Substitutions in an antibody Fv designed against a bacterial glutaredoxin

The target is a bacterial glutaredoxin: MVSVVLYSRPGCGLCDEARAVIVAERARMPFAFEEIDISGDDALELAFGIRIPVVVVDGSEAFEIAVEPRAFADAVRR

The starting Fv, numbered sequentially along each chain, is: VH: QITLKESGPTLVKPTQTLTLTCTFSGFSLSTGRRKVSWIRQPPGKALEWLALINGRGGTENNPSLKSRLTVTKDTSKNQVVLTMTNMDPVDTATYYCARLEFNYQLDYWGQGTLVTVSS VL: DIQMTQSPSSLSTSVGDRVTITCRASQGIYALLAWYQQKPGKAPKLLIYEGYMLASGVASRFSGSGSGTDFTFTISSLQPEDVATYFCQQSLRSSFTFGQGTKLEIK

All structures and binding outcomes described here are computed predictions, not measurements.

Trial 1 is heavy-chain R33Y, after which binding to the target is predicted to be reduced. The arginine lies against target E34 and forms a salt bridge with it, whereas the neutral tyrosine rests on target E35. New contacts between light-chain Y30 and target E17 apparently do not make up for the lost charge pair.

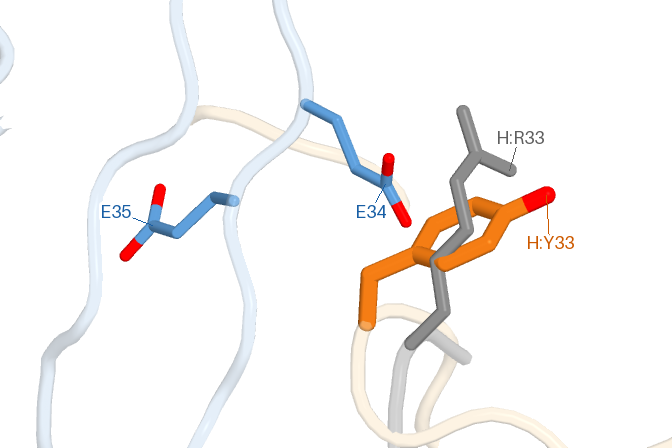
Heavy-chain R33Y, with the old side chain in gray, the new one in orange and target E34 and E35 in blue. Dashes in these pictures mark polar contacts in a single prediction; some don't hold up in repeat predictions, and the text doesn't count them.

In trial 2, our calculations indicate that light-chain R93G strongly disfavors complex formation. R93 forms a salt bridge with target D16 in the parent, and the variant cannot be placed reliably on the target. Glycine removes the positive charge and may also loosen the CDR-L3 backbone.

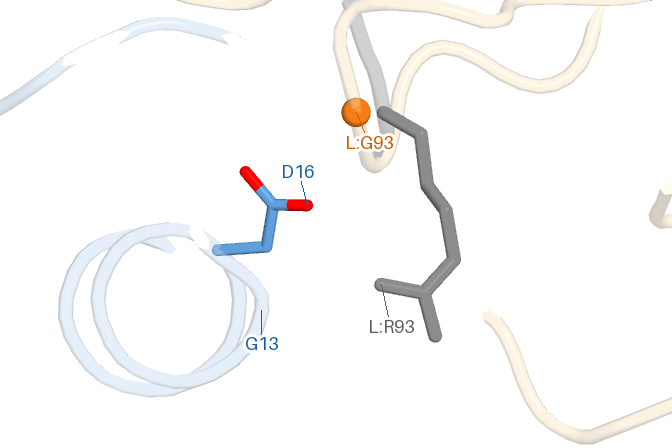
Light-chain R93G with target G13 and D16.

Binding-wise, the light-chain L92D variant of trial 3 is predicted to be severely impaired. L92 rests against target D16, and its backbone hydrogen-bonds to target R19. No dependable complex emerges with aspartate, plausibly because its carboxylate would repel that of D16.

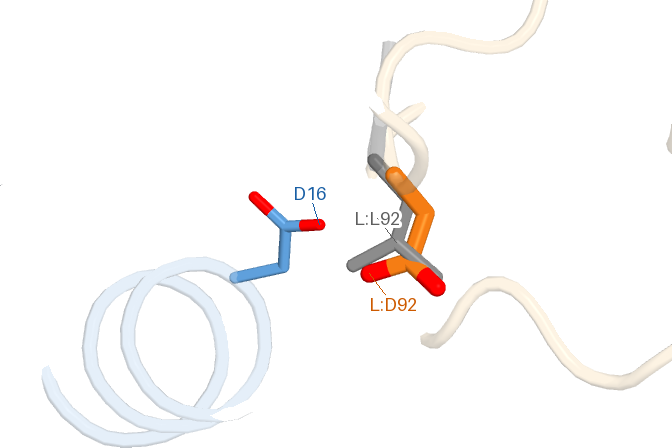
Light-chain L92D, superimposed on the parent's pose, with target D16.

Predicted binding after light-chain S94D, in trial 4, is greatly reduced. The serine sits against target P10 and hydrogen-bonds to the backbone of target G11. The variant's binding mode is uncertain, but aspartate lacks the hydroxyl donor and would bring negative charge near target D16.

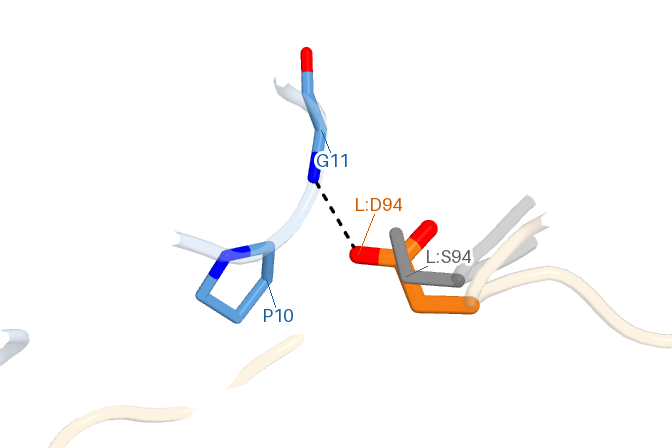
Light-chain S94D with target P10 and G11.

For trial 5, the calculations indicate that light-chain Y30L weighs heavily against complex formation. Y30 covers target A20 in the parent, and the variant has no well-defined position on the target. A shorter, branched side chain may cover this part of the helix less well than a flat ring.

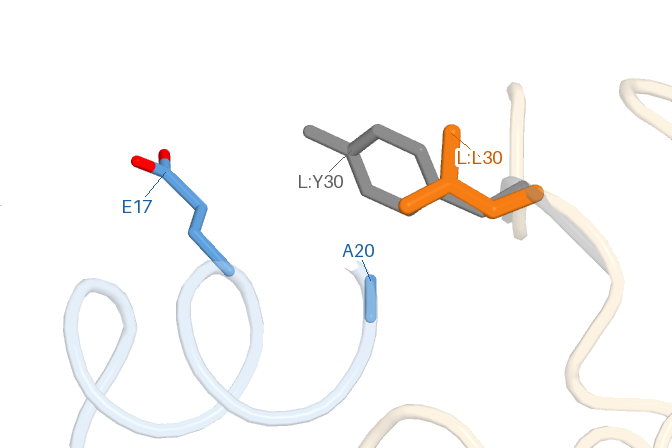
Light-chain Y30L with target E17 and A20.

The heavy-chain N54H variant of trial 6 is impaired in modelled binding. Asparagine hydrogen-bonds to target D37 and the backbone of target S39, and histidine trades both bonds for contact with target P10. Heavy-chain K35 also loses its salt bridge to D37, and light-chain S94 its contact with P10. New hydrogen bonds from heavy-chain R56 and F102 do not appear to compensate for the disrupted polar network.

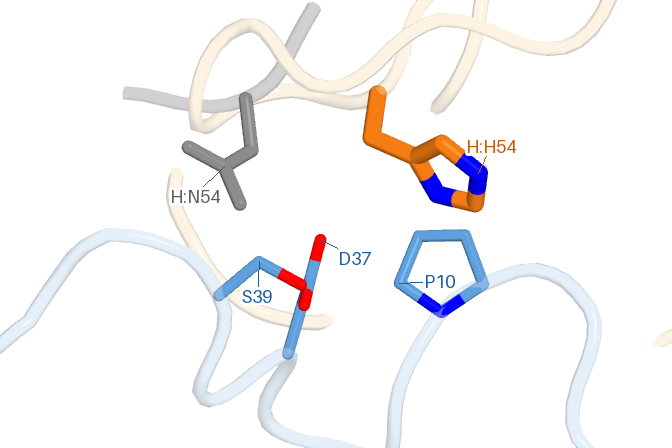
Heavy-chain N54H with target P10, D37 and S39.

In trial 7, binding after light-chain E50M is predicted to fall sharply. E50 lies against target V23, a nonpolar neighbor that might seem to suit methionine, yet the variant yields no trustworthy complex. That contact alone does not explain the loss.

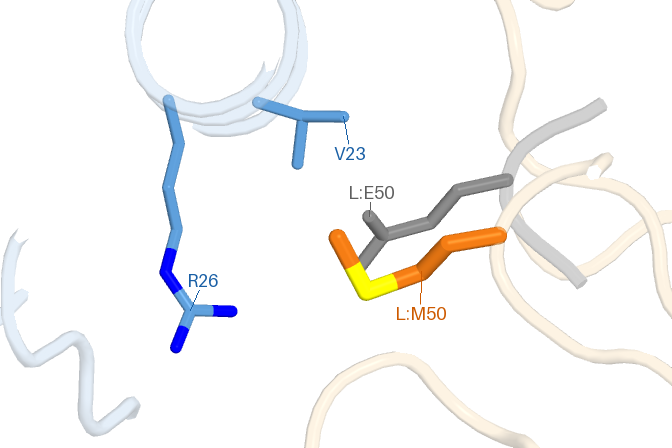
Light-chain E50M with target V23 and R26.

Trial 8 introduces light-chain E50I, which our calculations indicate strongly disfavors complex formation. The variant cannot be positioned with confidence. With two hydrophobic replacements faring alike, the glutamate's charge may matter more than its contact with target V23, perhaps through attraction to nearby target R26.

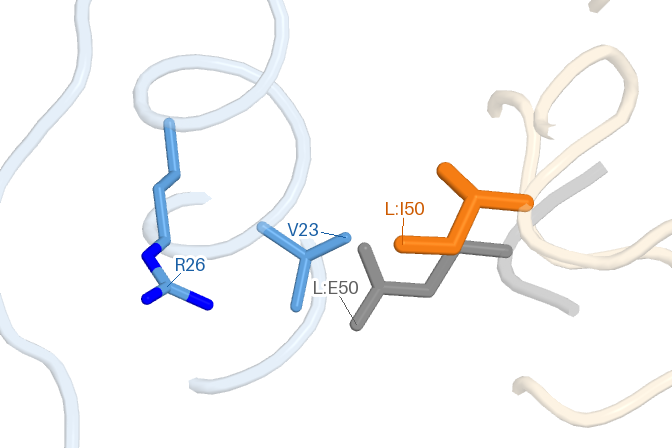
Light-chain E50I with target V23 and R26.

In predicted binding, the heavy-chain Y104D variant of trial 9 is greatly impaired. The parent's ring lies against target R19. Aspartate could in principle pair with that arginine, but no reliable arrangement is found, suggesting that the ring's reach and broad surface count for more than an opposite charge.

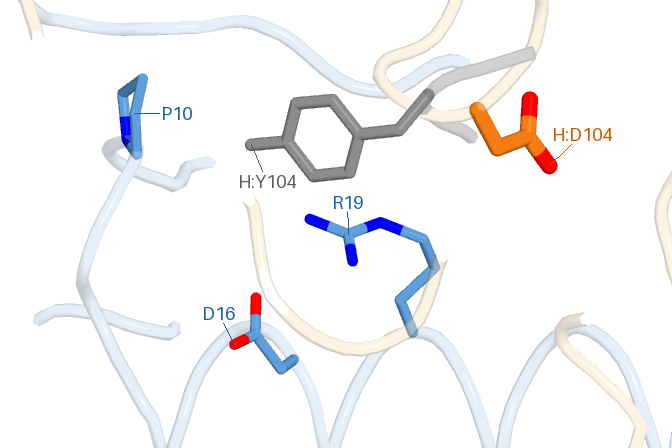
Heavy-chain Y104D with target P10, D16 and R19.

Binding after heavy-chain F102Y, in trial 10, is predicted to be essentially unchanged. Tyrosine keeps the contacts with target F33 and E35, adds a hydrogen bond to target R26 and makes another through its backbone to target R19. These bonds may only repay the cost of taking polar groups out of water. The starting design remains the parent.

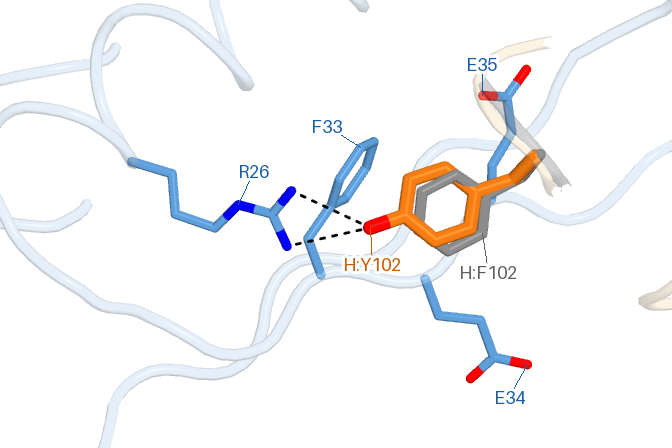
Heavy-chain F102Y with target R26, F33, E34 and E35.

In trial 11, our calculations indicate that heavy-chain E60H favors complex formation. Both side chains touch target P10, but an imidazole may fit the proline ring better, and it removes a negative charge facing a largely acidic site. Elsewhere, light-chain R93 settles against target D16, while light-chain Y52 leaves target A27. This variant becomes the parent.

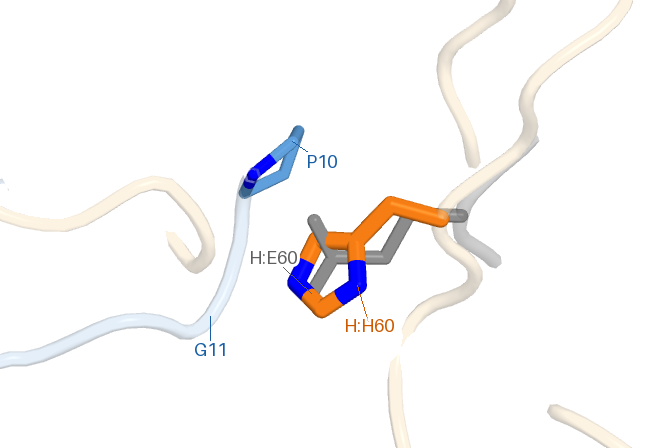
Heavy-chain E60H with target P10 and G11.

Binding-wise, the heavy-chain F102S variant of trial 12 is predicted to be about level with the parent. Serine retains contact with target E35 but gives up target F33 and a backbone hydrogen bond to target R19. Gains elsewhere may offset this: heavy-chain G32 bonds backbone to backbone with target D37, and salt bridges join heavy-chain R33 to target E34 and light-chain E50 to target R26. The substitution is not kept.

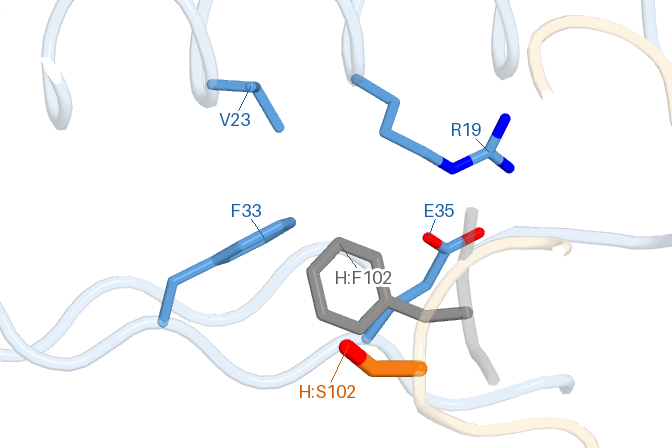
Heavy-chain F102S with target R19, V23, F33 and E35.

Computed binding after heavy-chain N54D, in trial 13, is much reduced. The parent's amide hydrogen-bonds to target D37 and the backbone of target S39, while the variant's placement is unresolved. Aspartate has nearly the same shape but cannot donate a side-chain hydrogen bond, and it probably repels D37.

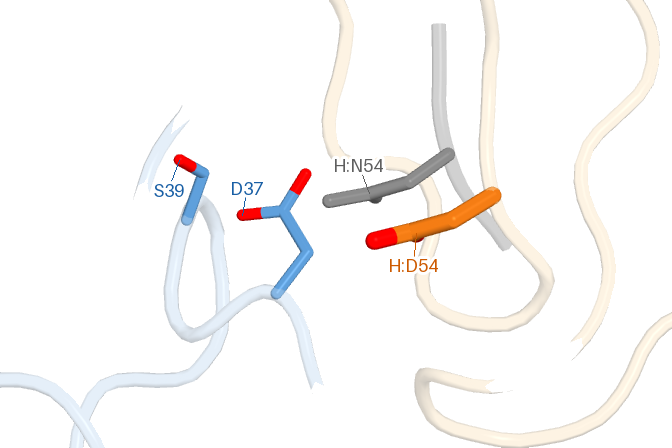
Heavy-chain N54D with target D37 and S39.

The calculations for trial 14 indicate that light-chain E50F strongly disfavors association. Glutamate touches target V23 in the parent, and phenylalanine gives no credible bound structure. An aromatic ring thus serves no better than methionine or isoleucine, consistent with a need for charge or polarity here.

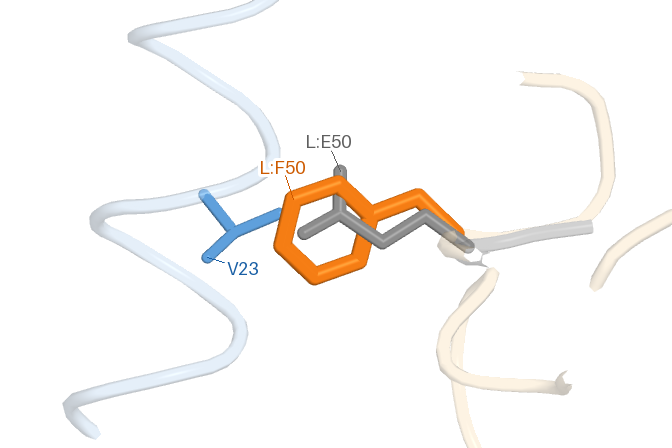
Light-chain E50F with target V23.

The light-chain R93K variant of trial 15 is roughly unchanged in predicted binding. In this parent, arginine forms salt bridges with target D16 and E17, whereas lysine only grazes D16. Heavy-chain R33 meanwhile gains a salt bridge to target E34. Set beside the glycine result, this suggests that a long, positive side chain matters more than exact pairing. The parent keeps R93.

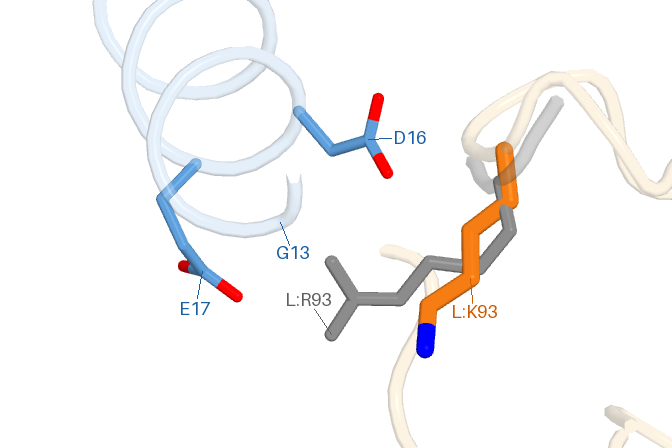
Light-chain R93K with target G13, D16 and E17.

In trial 16, binding after light-chain L92F is predicted to improve. Leucine contacts only target D16, while phenylalanine spans target D16 and E17. The larger ring probably covers more of the helix without the repulsion expected of aspartate. Light-chain L92F joins heavy-chain E60H in the parent.

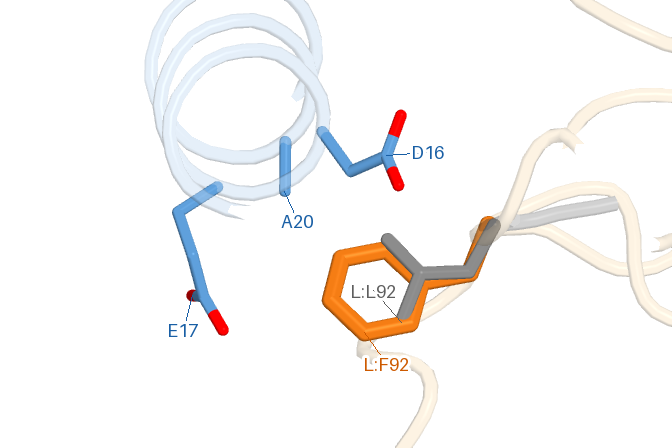
Light-chain L92F with target D16, E17 and A20.

Trial 17 repeats heavy-chain F102S on this parent, and our calculations indicate that it is about neutral toward complex formation. Contact with target F33, E34 and E35 shrinks to E35 alone. Heavy-chain K35 loses its salt bridge to target D37, while the backbone of light-chain F92 gains a hydrogen bond to target R19. The contacts do not readily explain this tolerance, and F102 is retained.

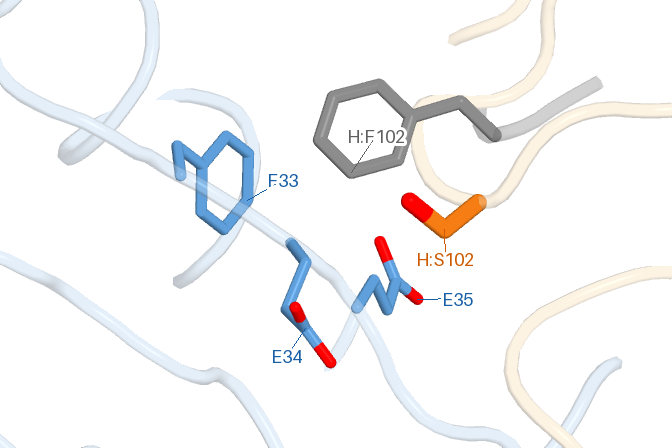
Heavy-chain F102S with target F33, E34 and E35.

Binding-wise, the light-chain S94M variant of trial 18 is predicted to be impaired. Methionine still touches target P10 but loses the hydrogen bond to the backbone of target G11. Together with the aspartate result, this points to a preference for a small hydroxyl side chain, and serine stays.

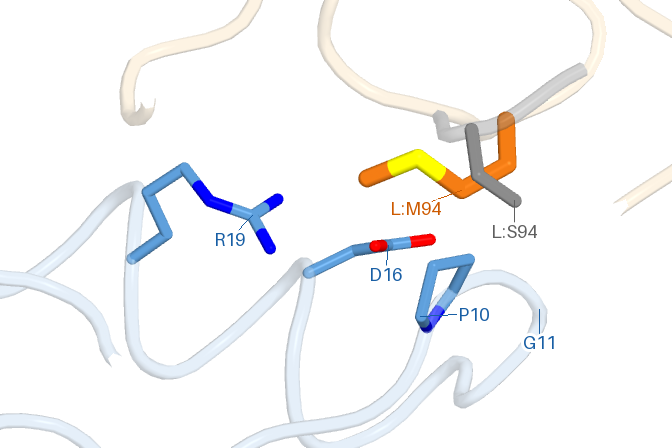
Light-chain S94M with target P10, G11, D16 and R19.

The best design overall is heavy-chain E60H + light-chain L92F, which has a confidently modelled interface and is predicted to bind far better than the starting Fv: VH: QITLKESGPTLVKPTQTLTLTCTFSGFSLSTGRRKVSWIRQPPGKALEWLALINGRGGTHNNPSLKSRLTVTKDTSKNQVVLTMTNMDPVDTATYYCARLEFNYQLDYWGQGTLVTVSS VL: DIQMTQSPSSLSTSVGDRVTITCRASQGIYALLAWYQQKPGKAPKLLIYEGYMLASGVASRFSGSGSGTDFTFTISSLQPEDVATYFCQQSFRSSFTFGQGTKLEIK

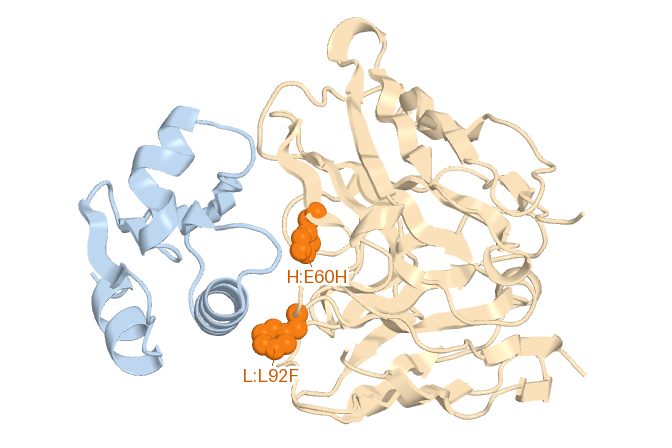
The final complex, with the target in pale blue, the Fv in pale orange and the side chains of heavy-chain H60 and light-chain F92 as orange spheres.

The predictions favor a binder that meets this target's acidic residues with positive charges and hydrogen-bond donors. Heavy-chain N54 suits target D37 and S39 as a neutral amide, flanked by heavy-chain K35 and R56, which were not varied and pair with target D37 and D41. Light-chain position 93 accepts arginine or lysine near target D16, and light-chain position 94 favors serine against the backbone of target G11. Arginine is preferred to tyrosine at heavy-chain position 33, although its salt bridge is absent from the final model.

Rings are favored at heavy-chain H60 against target P10, heavy-chain Y104 against target R19, and light-chain Y30 and F92 along the target helix from D16 to A20. Heavy-chain position 102 is permissive, accepting tyrosine or serine. The changes to avoid are aspartate at heavy-chain 54 or 104 and light-chain 92 or 94, glycine at light-chain 93, and bulkier replacements for heavy-chain N54 or light-chain S94. Negative charge is not unwelcome everywhere, however: every hydrophobic replacement tried for light-chain E50 is predicted to bind far worse.